Student: The target is a putative DNA binding protein from Clostridiaceae.

Target sequence: MKQNNKLKLLRTSNNITQKYLANMLHMSISCYSRKELGLRNFTIKEAGEIASFFNTTIEKIFLE

Starting nanobody, numbered sequentially along its chain: EVQLVESGGGVVQPGGSLRLSCAASGFSVKKYTMAWYRQAAGIERELIASINPSGKKHYVDSVKGRFTISRDNSENTMYLQMNSLRAEDTGLYYCARPNTPPVSALYWGQGTLVTVSS

This is the structural model for those sequences.
Amino acid sequence: MKQNNKLKLLRTSNNITQKYLANMLHMSISCYSRKELGLRNFTIKEAGEIASFFNTTIEKIFLE
Amino acid sequence: EVQLVESGGGVVQPGGSLRLSCAASGFSVKKYTMAWYRQAAGIERELIASINPSGKKHYVDSVKGRFTISRDNSENTMYLQMNSLRAEDTGLYYCARPNTPPVSALYWGQGTLVTVSS
């Protein structure tokens, strides 16, 4: 999976730390960072939680 | 037009409680993720609590168990109940509607000051 640039933009434009989202997803900051960089994939559940937080769909963040 | 107005800040002793309010206009708080941010002196504004449209809440570790975010859809108002306040909780508290697709703008209130001092 390519680097999740749209997620990174949404996070940074809202002044949200990787730490905050890692905590929300119950993972370490380093684990979150690797997934945001595209070195590992988010699970469907994790992607769903991110989409719900941003009030949008998994497709709009991760696939478009 | 979207507006967010915070209130309820003040001076309180350590261990005390405050309830912050965020009156929203121009949109329904029920339909958006809403958040509280905090800015302490010398530190960038940080997200500390959020509530999404389904009512799911998230907190940073430093406030978890002490602060509760909530909303009253009939009053179009978001709240932050702050208990067991500590000196490090001192700062300017902002309510916000995060930038979310298809909405392209982050909206902030003007902030309400919370001072925790003995």

All structures and binding effects here are computed, and none has been tested experimentally.

The binder's P98, in CDR3, only grazes target N14. Suppose P98Y were introduced. What would happen to binding?

Tutor: Probably little change, so the starting design stays the baseline. Y98 rests against target N14, I16, F53 and F54, but hydrogen bonds from the binder's backbone to N14 and N15 disappear, perhaps cancelling the gain.

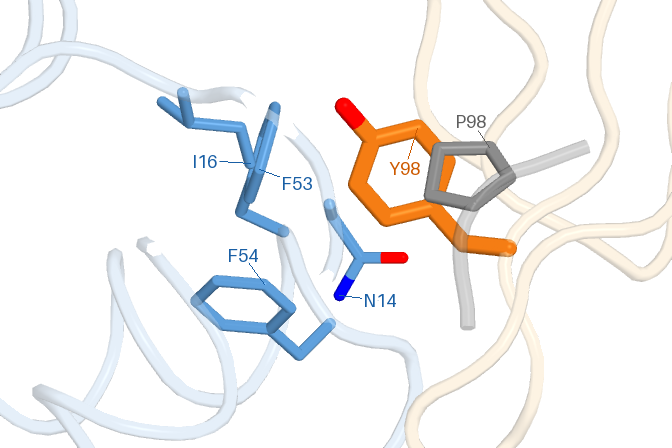
P98Y by target N14, I16, F53 and F54, with the old side chain gray, the new one orange and target residues blue. Each close-up shows one of several predicted models, with close polar atoms joined by dashes; only those that persist from model to model count as bonds in the text.

Student: Binder K31's backbone hydrogen-bonds to target N55, T33 packs against target F53 and bonds to its backbone, and L106 touches target N14. Does K31Q+T33D+L106D strengthen the binder's hold?

Tutor: No, predicted binding gets far weaker. No reliable pose emerges, so contacts cannot explain it, though burying new negative charges may be costly.

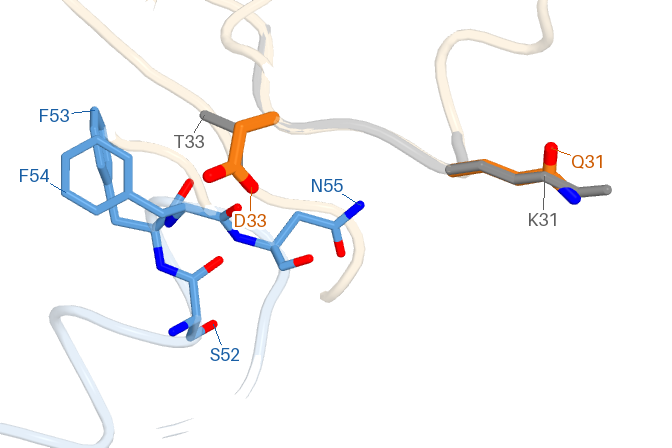
T33D and K31Q laid onto the earlier pose, near target S52, F53, F54 and N55.

Student: Binder Y59 skims target Y20 and N23, P98 grazes target N14, and T100 lies against target N55. In which direction does Y59S+P98Q+T100W push binding?

Tutor: Nowhere; the prediction stays put. Q98 meets target N14 and F53, and W100 covers target L10, T56, K60 and I61. Binder P101 loses L10 and T56, so the tryptophan may largely replace existing packing.

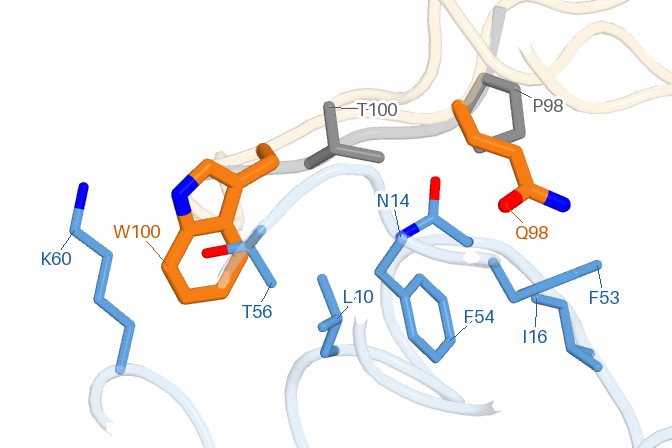
T100W and P98Q near target L10, N14, F53, T56 and K60.

Student: Binder S50 hydrogen-bonds to target Y20 and touches F53. Binder P53 skims target S52 and N55, and N99 bonds to target S13 and N14. Does S50V+P53S+N99T strengthen binding?

Tutor: No, it is predicted to be much weaker, with no dependable pose. Losing the serine hydroxyl could matter, but no mutation can be singled out.

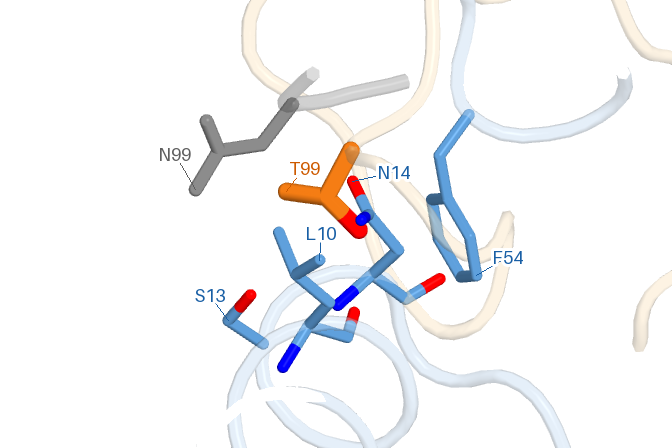
N99T laid onto the earlier pose, near target L10, S13, N14 and F54.

Student: Binder N99 bonds to target S13 through its side chain and N14 through its backbone. Predict the direction in which N99Q shifts affinity.

Tutor: Neither direction; affinity is likely unchanged. Q99 keeps the backbone bond and trades target S13 for packing against L10, suggesting the S13 bond is replaceable.

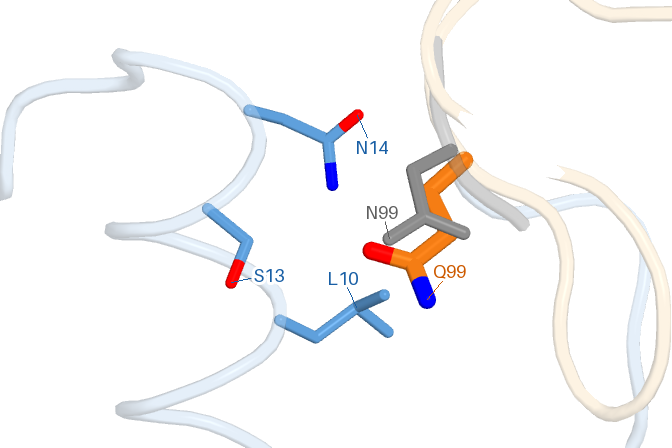
N99Q near target L10, S13 and N14.

Student: Binder P98 still only brushes target N14. Determine whether binding rises after P98I.

Tutor: Yes, predicted binding rises sharply, and this becomes the baseline. I98 nestles against target N14, F53 and F54, although binder D61 loses its bond to target N23. A compact, branched hydrocarbon probably fits these phenylalanines better than bulky tyrosine or polar glutamine.

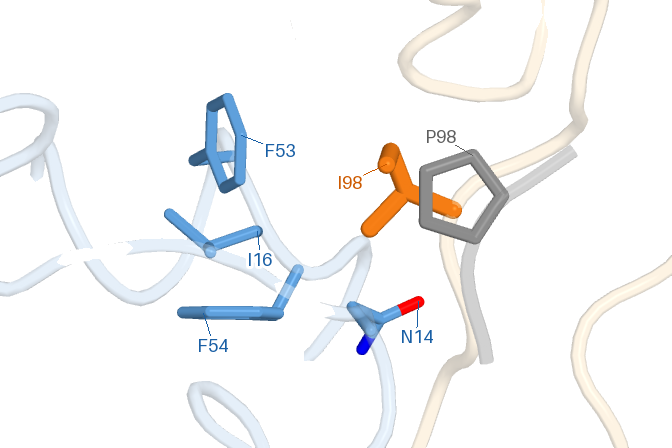
P98I near target N14, I16, F53 and F54.

Student: Binder N52 now grazes target S52, H58 lies against target Y20, N23 and M24, and N99 touches and bonds to target N14. Suppose N52M+H58I+N99G were introduced. What would happen?

Tutor: Binding would likely improve, and all three join the baseline. M52 packs against target S52 and F53, I58 against target Y20 and M24, and G99 keeps the backbone bond to N14. Greasier CDR2 side chains plausibly suit this hydrophobic patch, though the credit cannot be divided.

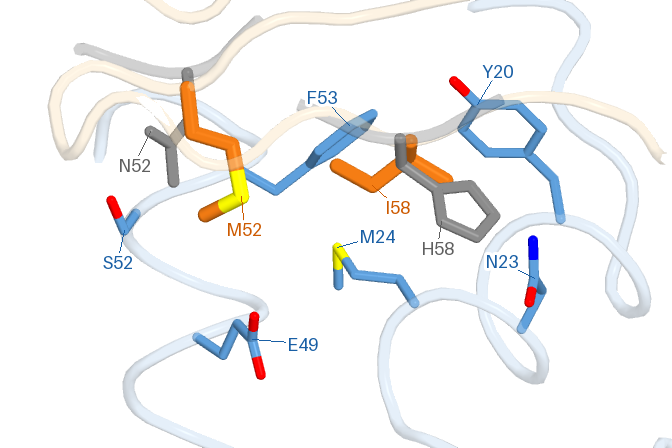
H58I and N52M near target Y20, M24, S52 and F53.

Student: Binder S54 has no lasting contact, I58 touches target Y20 and M24, and T100 touches target N55. Does S54Y+I58T+T100N strengthen the hold?

Tutor: No, modelled binding stays roughly where it was. Y54 finds no partner, T58 preserves isoleucine's contacts, and N100 bonds to the target backbone at F54 and N55. Losing binder D61's salt bridge to target K19 may offset that gain.

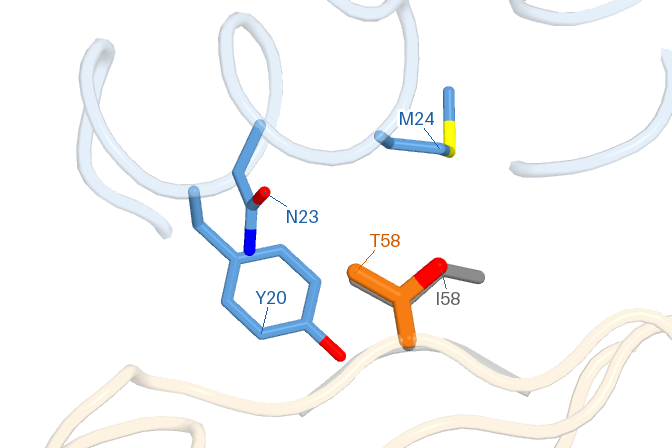
I58T near target Y20, N23 and M24.

Student: Binder T33 bonds to the backbone of target S52 and F53, M52 packs against both, and G99 bonds to target N14. In which direction does T33A+M52Q+G99A push binding?

Tutor: Steeply downward, in the prediction. A33 still touches target F53 but has no hydroxyl for those bonds, and Q52 loses target S52. A99 keeps its backbone bond, so the loosened grip around S52 and F53 seems the likelier cause.

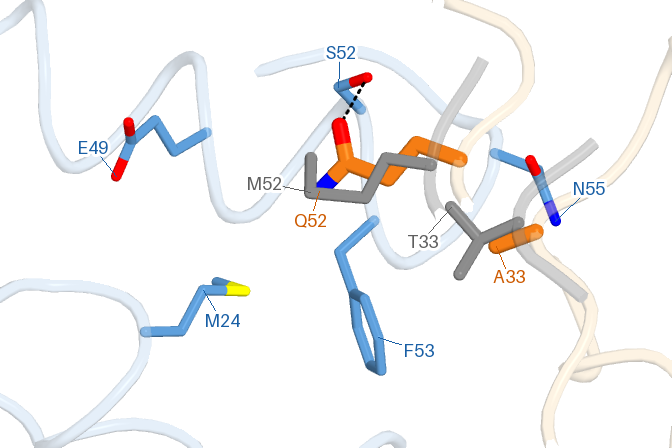
M52Q and T33A near target S52, F53 and N55.

Student: Binder S50 bonds to target Y20 and touches F53, Y59's backbone bonds to target N23, and L106 now has no regular partner. Does S50G+Y59G+L106Y strengthen binding?

Tutor: No, it is expected to weaken. Both glycines keep their backbone bonds and Y106 stays unengaged, but serine's side-chain bond to target Y20 goes, along with its F53 packing and the salt bridge to target K19. Those losses, or a floppier CDR2, may be responsible.

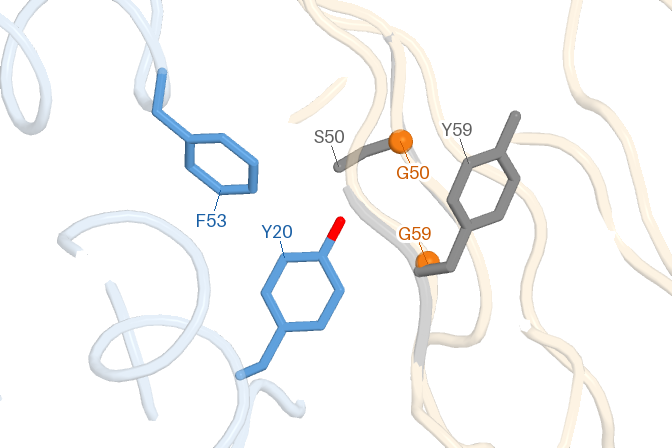
S50G and Y59G near target Y20 and F53.

Student: Binder P53 skims target S52, K56 pairs with target E49 and bonds to M24's backbone, and A105 lacks a steady contact. Predict how P53S+K56R+A105T shifts affinity.

Tutor: Neither way; it is likely unchanged. R56 keeps lysine's bonds and adds one to target H26, while S53 and T105 sit free and the bridge to target K19 is lost. Either positive side chain seems to satisfy E49.

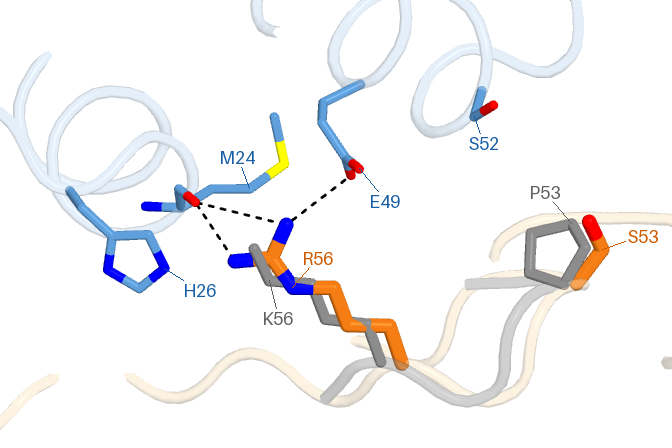
K56R and P53S near target M24, H26, E49 and S52.

Student: Binder Y32 and T100 lean on target N55, and G99 bonds to target N14. Determine whether binding rises after Y32K+G99L+T100D.

Tutor: No, computed binding stays flat. K32 and D100 still touch N55, and L99 keeps the backbone bond while adding packing against target S13 and N14. These contacts appear to tolerate quite different side chains.

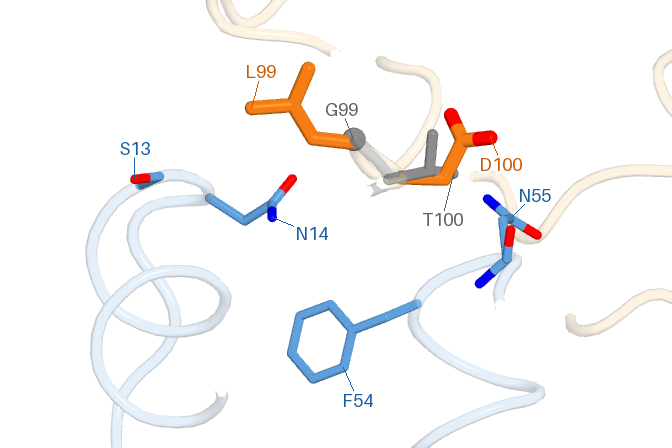
G99L and T100D near target S13, N14, F54 and N55.

Student: Binder I58 touches target Y20 and M24, T100 touches target N55, and V103 has no stable contact. Suppose I58T+T100N+V103R were introduced. What would happen?

Tutor: Probably little change in binding. T58 holds the same partners, N100 shifts to target T56, and R103 engages nothing. Threonine, branched like isoleucine, seems an adequate substitute at 58.

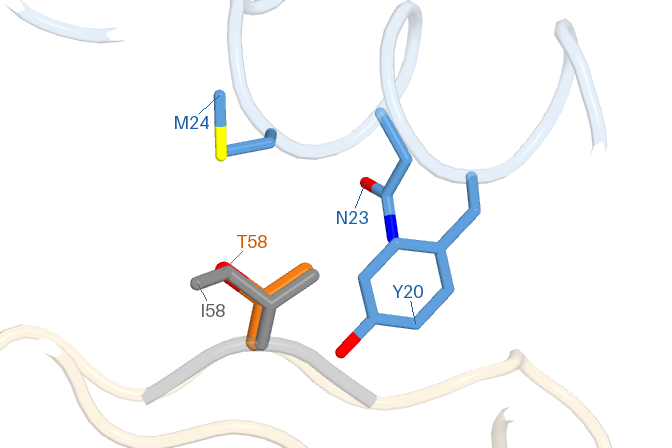
I58T beside target Y20, N23 and M24.

Student: Binder R97 grazes target N55, T100 packs against it, and G99 bonds to target N14. Does R97Q+G99N+T100Y strengthen the hold?

Tutor: No, predicted binding stays roughly where it was. Q97 sits free, N99 bonds to target N55, and Y100 reaches target K6, L10, T56 and the F54 backbone. However, binder T33 loses its bonds to target S52 and N55, so gains in one loop may cost another.

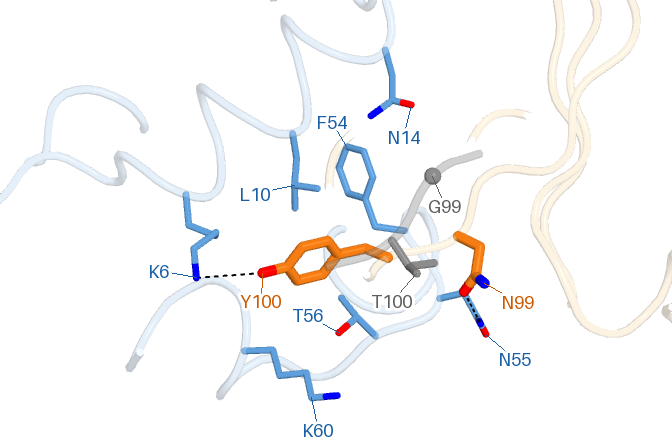
T100Y and G99N near target K6, L10, F54, N55 and T56.

Student: Binder T100 touches target N55, while A105 and L106 have no persistent contacts. In which direction does T100N+A105K+L106P push binding?

Tutor: Upward, by prediction, and the trio enters the baseline. N100 stays against N55, K105 skims target S13 and N14, and P106 settles onto N14. Proline may also steady CDR3. T100N has appeared in neutral rounds, which hints at the other two mutations without isolating either.

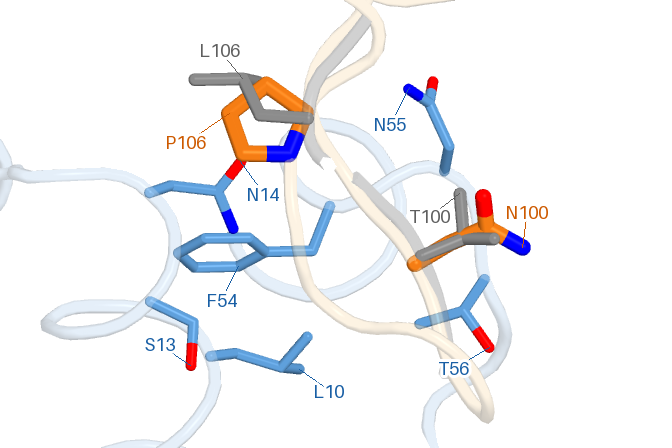
T100N and L106P near target S13, N14 and N55.

Student: Binder S104's backbone bonds to target N14. Does S104T strengthen binding?

Tutor: No, it is expected to stay about the same. T104 keeps that bond, adds one to target S13 and packs against target L9 and L10. The contacts do not explain why this brings no gain.

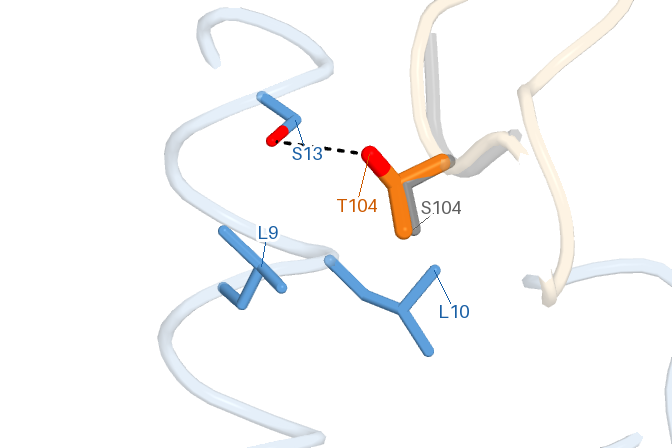
S104T near target L9, L10 and S13.

Student: Binder T33 bonds to the backbone of target S52 and F53, I98 rests on target F53 and F54, and N100 touches target N55. Predict how T33M+I98Q+N100Y shifts affinity.

Tutor: Downward; affinity likely drops a long way. M33 loses those hydrogen bonds and Q98 loses the phenylalanine packing. Y100 reaches target L10, K60 and I61, but that apparently cannot make up for the damage around F53.

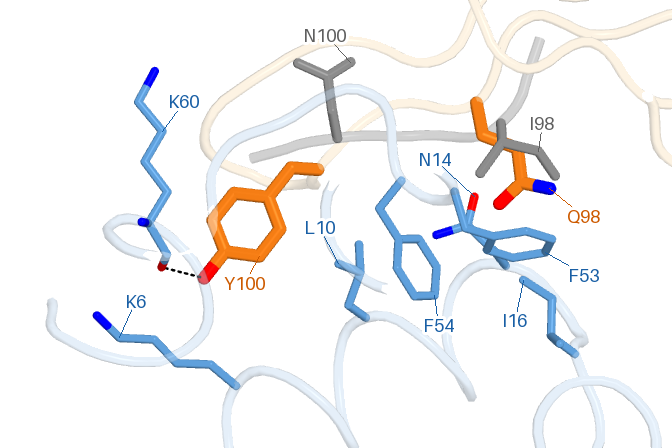
N100Y and I98Q near target L10, F53, F54 and K60.

Student: Binder K56 bonds to target E49 and M24, while G99 and P106 engage target N14. Determine whether binding rises after K56D+G99K+P106L.

Tutor: No, predicted binding falls. K99 and L106 retain N14, but D56 loses touch with the target, and binder T33 sheds its bonds to target S52 and N55. Repulsion between aspartate and E49 is a plausible contributor.

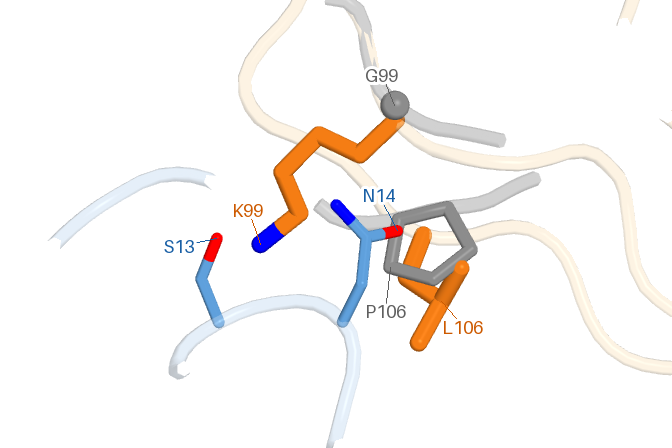
G99K and P106L near target S13 and N14.

Student: Binder Y32 and N100 touch target N55, and I98 rests on target F53 and F54. Suppose Y32F+I98V+N100S were introduced. What would happen?

Tutor: Probably little change in binding, so the baseline stands. All three keep their contacts, and valine seems to supply the same compact hydrophobic surface as isoleucine.

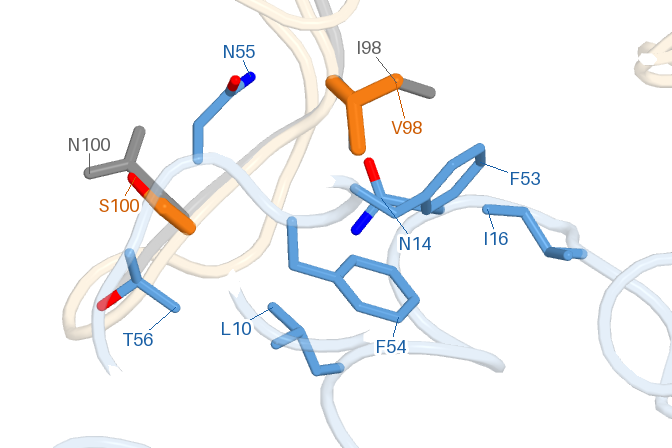
I98V and N100S near target F53, F54 and N55.

Student: Which design comes out best overall?

Tutor: The one carrying N52M+H58I+P98I+N99G+T100N+A105K+L106P. It is predicted to bind far better than the start, with a confidently modelled interface.

Its sequence: EVQLVESGGGVVQPGGSLRLSCAASGFSVKKYTMAWYRQAAGIERELIASIMPSGKKIYVDSVKGRFTISRDNSENTMYLQMNSLRAEDTGLYYCARIGNPPVSKPYWGQGTLVTVSS

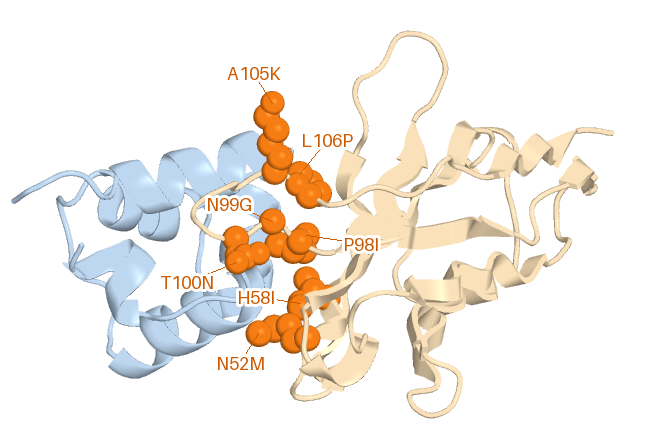
The final complex, with the target pale blue, the binder pale orange and side chains that differ from the start as orange spheres.

Student: What does this target want from a binder?

Tutor: The predictions favor a compact hydrophobic residue at binder position 98, isoleucine or apparently valine, against target F53 and F54. P98I is the only gain traced to a single mutation, so the remaining advice is more tentative.

They also favor small hydroxyl-bearing residues: binder T33 for the target backbone at S52 and F53, and binder S50 for target Y20. Around these, methionine suits binder position 52, isoleucine or threonine suits 58, and lysine or arginine at 56 complements target E49. Along CDR3, the backbone at 99 and 104 bonds to target N14, and proline at 106 may help by packing there. Positions 99 and 100 accept varied side chains, and enlarging them adds contacts without evident benefit.

The predictions disfavor combinations that remove the hydroxyl at 33 or 50, replace the hydrophobic residue at 98 with a polar one, or put a negative charge at 56.